# Nanobody design against a Geomicrobium DinB-like protein

Target, a DinB-like domain-containing protein from unclassified Geomicrobium (possibly a single domain of it): MQHDAFINDEVTQLCRLNDTTLTAPIAPEKWSIKEIIGHMYYWDGYLCEHVLPYIEESVSLPEFPSHDEFNQKAMEKIQRRSPKEVLQQFLRQRRKLITAFSKHPDSLVFTIREGLEDVPYTIQQLRHDFLEHDEHHLLQIRQFLSDRSVDSPNS

Starting nanobody (VHH), numbered sequentially along the chain: QVQLAETGGGLVQPGGARTLSCAASESITRIIPLGWYRQAPGKPRELVAEIYRNGKTNYGDSLKGRFTISRDNAANTVNLQMNNLAPEDTALYYCNAVKKILDYERDYWGQGTQVTVSS

Co-folded model of the target and the binder:
């Protein structure tokens, strides 16, 4: 998949950056690169462990966990890990996610519980939603690195 | 990408009524909240009405009672019933939807449909 190739290559390049750059908040009160990639790592894990194995035609899946609570736990879990360890864990987990998605036809229809409704998805829509999320964060990271390069070209 | 298409605009007499409809390229149950905004020439875009997944609605100031937002899951549309229209309601009316993906949100907008209330 085109977007999956981009993110794997880009995160591999991020592993070359120093720890100071990888742990600096990308903007005031925002996550660092380590934290952005870390929350993506844990969400990929959630899909691999709790969503994709249970998808069947017309099956209804339980609601996703609270995003804020899930992300806060992810931040706690990565707190003591080096940023490069987190990035490497993401790369391994993303390869598992790509394989897990490939086990289903793109057109397979299922639902996910959201409040009082069962919300319809195809495999393609779920994958595209997560790729859109990836792109959002990659754009943030690229902007941060571009700004940092202008201000400190030897960093 | 969510695409939104508005229909139902046009010329209407004062005191008249009109229903606007917004068709979405994805299930409207996946894109919340759904709403209507309007922009008169030379004025900022303002909220007209929005509807949430749980059916809660929110209206712009002084529009509740004259305007009613509803969703039609079978037709995959969000509708705005406008009653007792006045020249001040002349504007370009836009459909809006919010798509939430984990910790990320994105707004989508239609091209708009013109409502013109004759003076």

All structures and effects described here came from structure prediction, and no binding was measured.

## CDR3 and the target's helices

Round 1 made the mutations Y104V+R106F in CDR3, and predicted binding improved. The binder's Y104 had rested against the target's E132 and H136, whereas the smaller valine lay against H133 and H136. At binder position 106, arginine's salt bridge to target E132 gave way to a phenylalanine ring covering E132 and H136. This helix is polar, but histidine rings and the carbon stem of glutamate offer surfaces for nonpolar side chains, and covering them may have been worth more than the salt bridge. The pair was carried forward, with each mutation's share of the gain unknown.

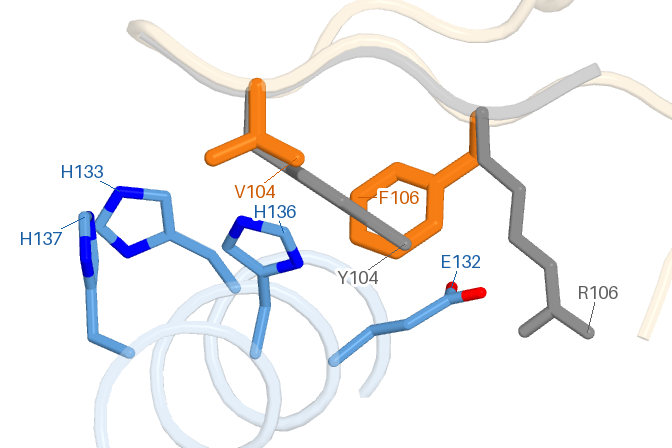
Y104V+R106F beside the target's E132, H133, H136 and H137, with old side chains in gray, new ones in orange and target residues in blue. Only one of the repeated predictions is pictured each time, with dashes for its possible hydrogen bonds; only those that persist from model to model count as bonds in the text.

Round 2 tried L102F+F106W, which scored far below the best design so far. Binder residue 102 kept its place among the target's W43, F130 and H133 and its backbone hydrogen bond to H67, against which the new ring also rested. The binder's W106 touched target E132 and H136, just as phenylalanine had. Elsewhere, the binder's E26 came close to the target's D129, bringing like charges together. That repulsion, or the strain of fitting larger rings, could have been responsible. Neither mutation was kept.

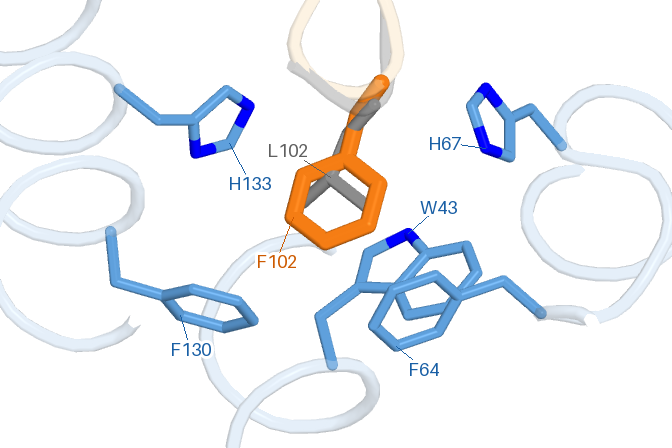
L102F with the target's W43, F64, H67, F130 and H133.

With L102P+D103E+D107H in round 3, the modelled interaction got stronger. Proline at binder position 102 stayed against the target's W43, F130 and H133, although the backbone hydrogen bond to H67 disappeared. The binder's D103 had hydrogen-bonded to target H39, H133 and H137. Glutamate, longer by a methylene, kept those bonds, reached N71 as well and lay along H67. Position 107 had no lasting target contact before or after.

Nearby, the binder's K100, I101 and F106 gained contact with target H67, F130 and H133 respectively, while its R53 lost a salt bridge to target E114. Plausibly the longer acid fitted the histidine cluster better and proline stiffened the loop, though the effects were not separated. All three mutations joined the best design so far.

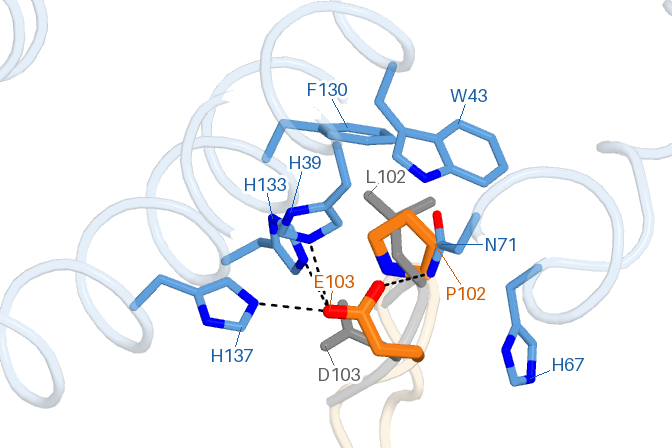
D103E+L102P among the target's H39, W43, H67, N71, F130, H133 and H137.

## CDR1 and its partners in CDR2 and CDR3

Round 4 introduced E26K+I101L, a pair predicted to be very harmful. Beforehand, the binder's E26 in CDR1 had only grazed target Q125, and its I101 in CDR3 had sat against target D129 and F130. The mutant could not be placed on the target with confidence, so there were no new contacts to interpret. Either the charge reversal or the shifted branch point of leucine might have upset the fit, and both were discarded.

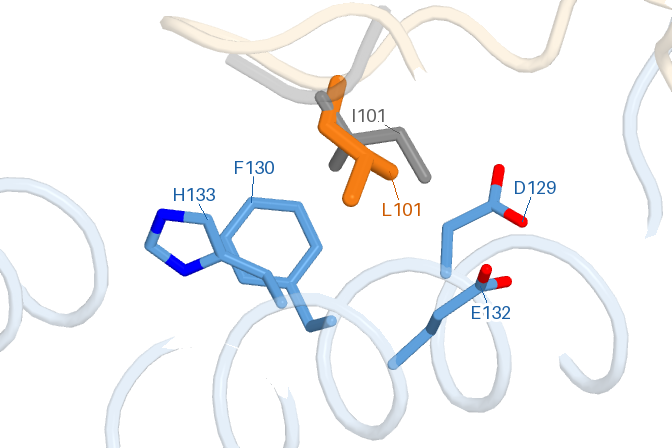
I101L near the target's D129, F130, E132 and H133.

Round 5 tested T29L+I31F in CDR1, and the combination was expected to enhance affinity. The binder's T29 had touched only V119 in the target's strand region, while leucine spread across E117, V119 and P120. A longer nonpolar side chain seems well suited to this valine and proline surface. Binder residue 31 had no steady contact as either isoleucine or phenylalanine, so any contribution from it was probably indirect.

The surrounding contacts shifted too. The binder's R53 moved its salt bridge from target E117 to E114 while staying against E117, framework residue R71 lost its own salt bridge to E117, and the binder's E26 settled against target Q125. Both mutations were retained, making this the best design so far.

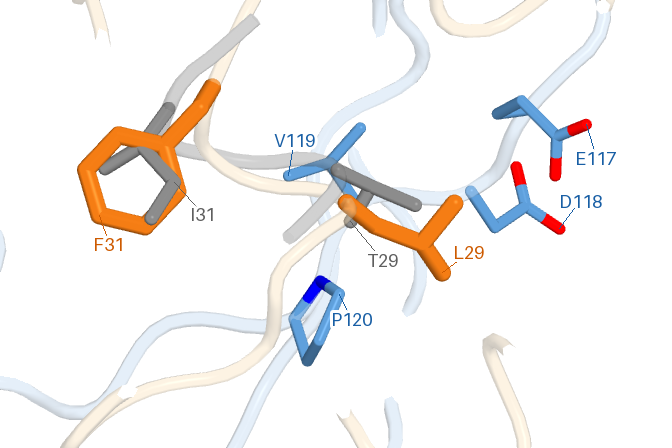
T29L+I31F alongside the target's E117, D118, V119 and P120.

In round 6, L29Y+E103D sharply reduced predicted binding. Tyrosine at binder position 29 only brushed the target's E117, V119 and P120, where leucine had made firm contact. In CDR3, the shorter D103 kept hydrogen bonds to target H39 and H133 but lost those to N71 and H137, along with the contact with H67. Separate parts of the interface thus loosened together, and either could have driven the decline. The design was set aside.

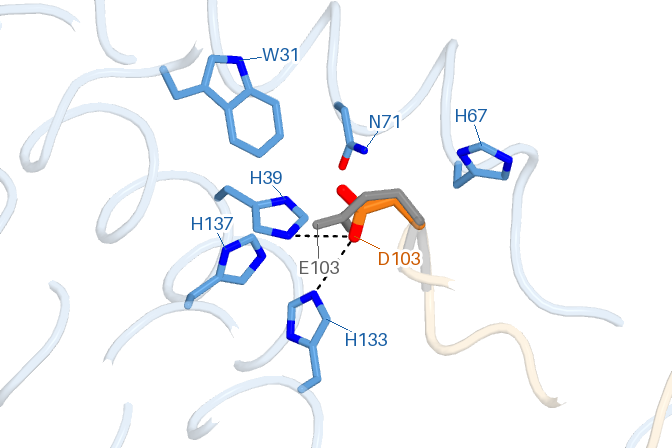
E103D with the target's W31, H39, H67, N71, H133 and H137.

Round 7 combined S27G+L29I+R53K and scored well below the best design so far, which stayed in place. Without a side chain, binder residue 27 no longer held its contact with target P120. The other mutations looked conservative: I29 touched the same target residues as leucine, and K53 in CDR2 kept the salt bridge to target E114 and the contact with E117. The binder's R30, however, slipped off target V119. Glycine may have made CDR1 more flexible, but these modest contact changes did not fully explain so large a drop.

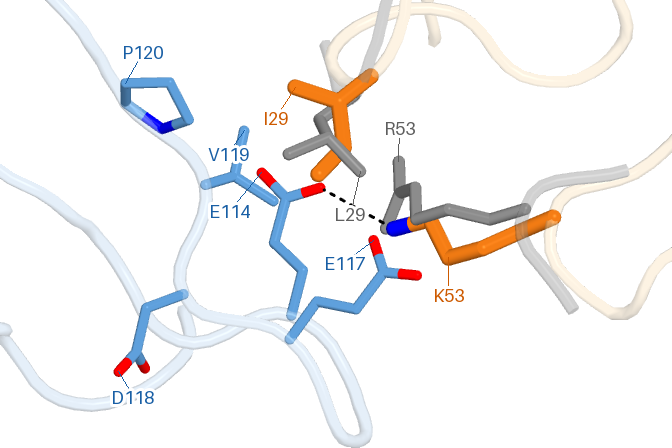
L29I+R53K next to the target's E114, E117, D118, V119 and P120.

## Around the target's E132

The modelled interaction became much weaker when round 8 applied F106Y+Y108R. The binder's F106 had covered target E132, H133 and H136. Tyrosine instead hydrogen-bonded to the backbone of E132 and H133 and remained packed only against E132. At binder position 108, a tyrosine that both lay against E132 and hydrogen-bonded to it became an arginine forming a salt bridge. The binder's E103 also lost its bond to target N71. The new polar contacts apparently did not make up for the lost ring packing, and the mutations were dropped.

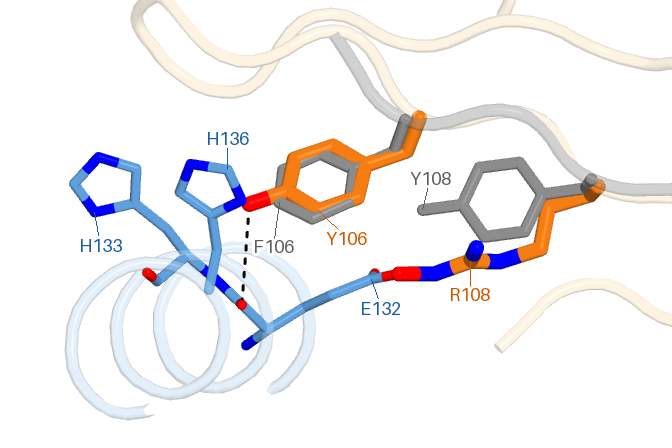
F106Y+Y108R facing the target's E132, H133 and H136.

Round 9 paired S27G+Y108K, which was expected to reduce affinity greatly. Glycine again removed the contact between binder position 27 and target P120. The binder's K108 formed a salt bridge to target E132, as did its K99, while its E103 once more lost target N71. As in round 8, placing a positive charge beside E132 came with a poorer prediction, perhaps because an exposed salt bridge competes with water. S27G could equally have contributed, and neither mutation went forward.

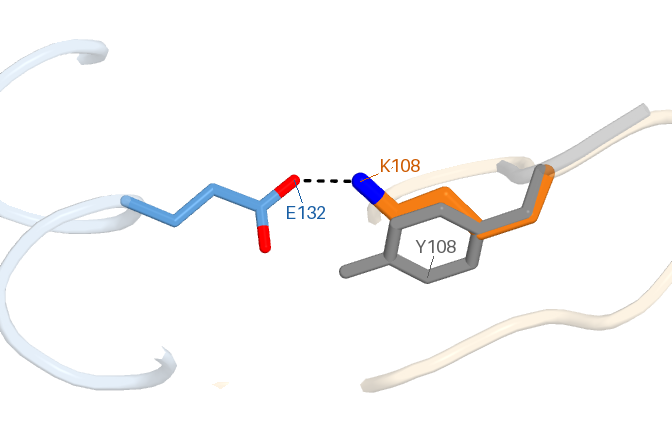
Y108K and the target's E132.

## The strand contacts, the histidine cluster and neighboring loop positions

Round 10 made L29I+R30H+R53F, and predicted binding fell steeply. This time the binder's I29 touched only P120 of the target. Its R30 had lain against target V119 and Y121 and formed a salt bridge with D129. Histidine stayed against Y121 and hydrogen-bonded to Q125 and the P120 backbone, but lost V119 and the salt bridge. F53 in the binder kept contact with target E117 but had no charge to pair with E114.

The binder's E26 and S27 also came away from target Q125 and P120, although its K99 gained a salt bridge to E132. Stripping positive charge from beside these acidic residues and loosening CDR1 were both likely costs. The best design so far was unchanged.

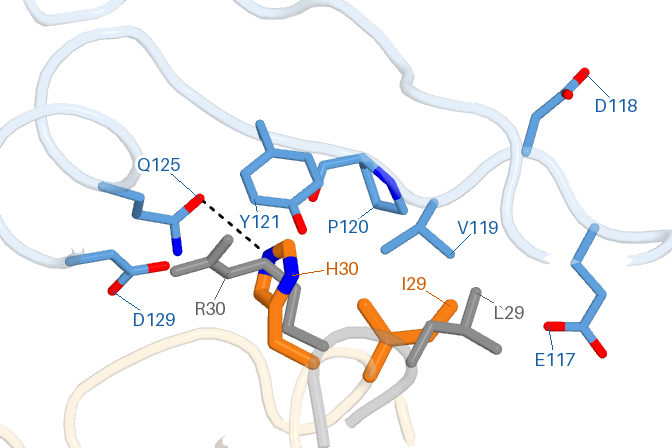
R30H+L29I with the target's E117, V119, P120, Y121, Q125 and D129.

F31G+E103D+V104Y, in round 11, was predicted to be strongly harmful and was not adopted. No reliable binding arrangement emerged. In the parent design, the binder's E103 had bonded to the target's histidine cluster and N71, and its V104 had rested on H133 and H136. Both returned to their starting residues here. The binder's F31 had no steady target contact, but replacing a large ring with glycine could have removed support for CDR1. The damage could not be assigned to any one mutation.

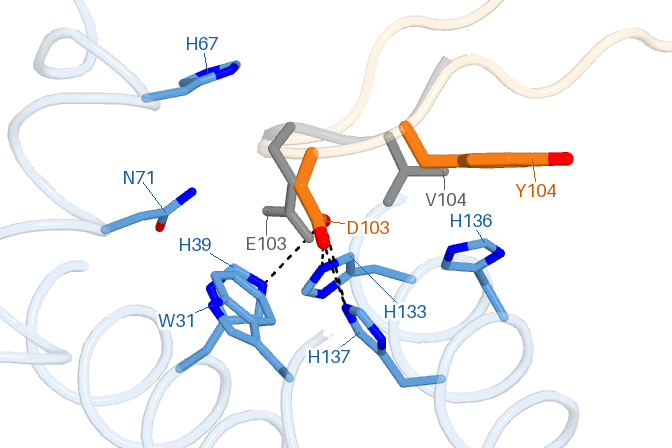
E103D+V104Y near the target's H39, H67, N71, H133, H136 and H137.

Round 12 tried I32V+N54D and left predicted binding essentially unchanged. Neither binder position, 32 in CDR1 or 54 in CDR2, made lasting contact with the target before or after, which probably explains the tolerance. The binder's L29 lost contact with target E117 at little apparent cost. Since the pair offered no gain, it was not carried forward.

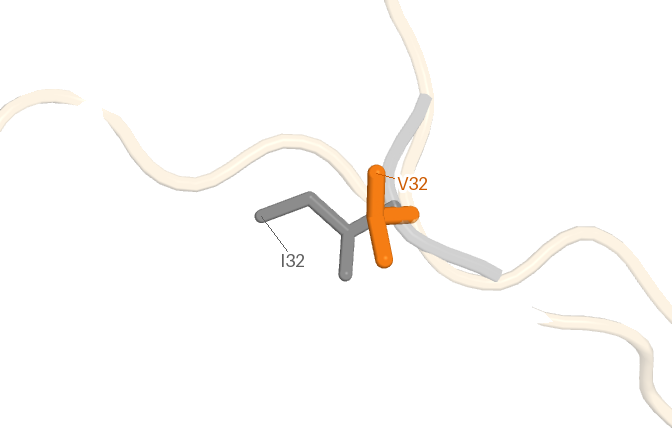
I32V, with no target residue close enough to be drawn.

In round 13, R30S+I101L scored far below the best design so far and was discarded. The model found no trustworthy position for the binder. Serine has neither the length nor the charge with which the binder's R30 had spanned target V119 and Y121 and paired with D129. The binder's I101 had also sat against D129, so the mutations altered both of these contacts at once. I101L had appeared in round 4 with the same kind of result, which made it suspect, although it was never tested alone.

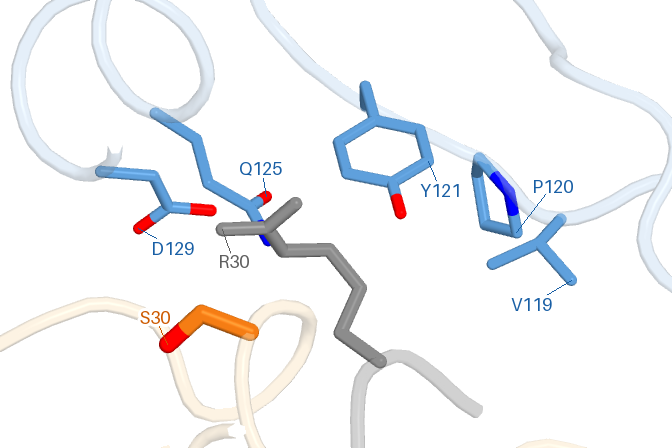
R30S beside the target's V119, P120, Y121, Q125 and D129.

Round 14 tested Y52T+E103D, and the modelled interaction weakened. Binder position 52 in CDR2 had no steady target contact with either side chain. The binder's D103 held only the hydrogen bond to target H133, giving up glutamate's contacts with H39, H67, N71 and H137. Together with rounds 3, 6 and 11, this suggested that glutamate's extra reach mattered, though an indirect effect of Y52T remained possible. Y52 and E103 both stayed.

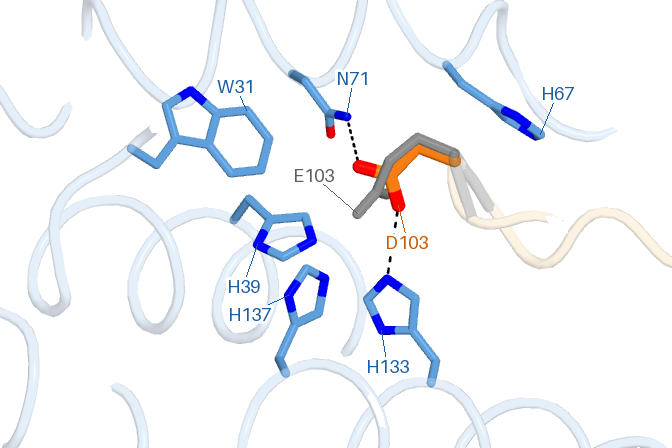
E103D among the target's W31, H39, H67, N71, H133 and H137.

Round 15 introduced L29R+P102F, which reduced predicted binding. The binder's R29 formed a salt bridge with target E117, hydrogen-bonded to the D118 backbone and still touched P120, but it left V119. F102 in the binder kept proline's contacts with target W43, F130 and H133 and added F64, while the neighboring I101 gained H133. Against these gains, the binder's S27 lost target P120 and its E103 lost N71. As in round 2, phenylalanine at 102 touched more of the target in a design that fared worse, possibly because its bulk displaced the loop. The pair was not kept.

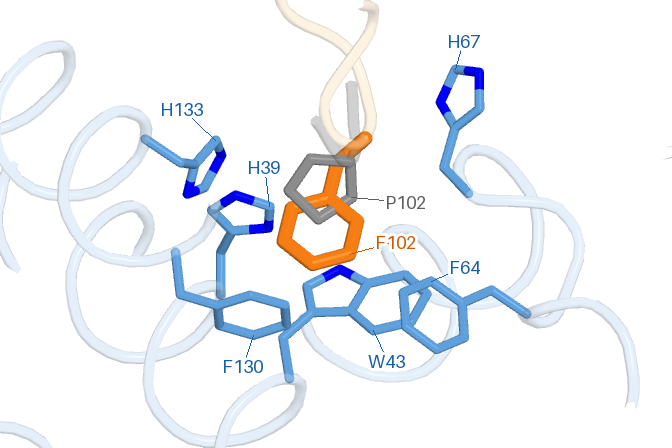
P102F with the target's H39, W43, F64, H67, F130 and H133.

## The resulting design

The best design overall came from round 5 and carried T29L+I31F+L102P+D103E+Y104V+R106F+D107H. It scored far above the starting nanobody, and its interface was predicted with confidence.

Final sequence: QVQLAETGGGLVQPGGARTLSCAASESILRFIPLGWYRQAPGKPRELVAEIYRNGKTNYGDSLKGRFTISRDNAANTVNLQMNNLAPEDTALYYCNAVKKIPEVEFHYWGQGTQVTVSS

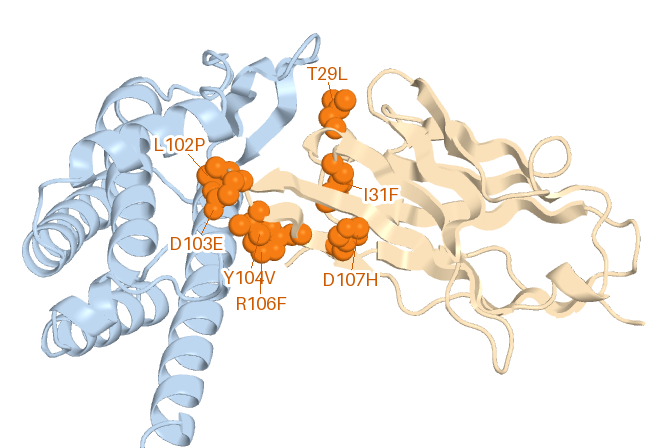
The whole final complex, with the target in pale blue, the binder in pale orange and the side chains that differ from the start as orange spheres.

## What the target wants from a binder

On the target's helices, the predictions favored a long acidic side chain at binder position 103, where glutamate reached H39, N71, H133 and H137. Around it they favored nonpolar residues: isoleucine at 101 against target D129, a compact proline at 102 against W43, F130 and H133, and valine at 104 and phenylalanine at 106 over H133 and H136. The binder's Y108 suited target E132, and its K99 supplied a positive charge for D129.

Along the target's strands, the predictions favored serine at binder position 27 against P120 and leucine at 29 across E117, V119 and P120. They also favored arginine at binder position 30, stretching from V119 and Y121 to D129, and at 53, pairing with E114.

Changes to avoid, on these predictions, included shortening binder residue 103 to aspartate, placing larger rings at 102 or 106, trading Y108 for a positive charge, putting glycine at 27 or 31, and replacing L29, R30 or I101, even with similar residues. Added salt bridges or hydrogen bonds were no guarantee of better predicted binding when packing was lost. Every round changed several residues together, so these preferences for individual positions remain inferences.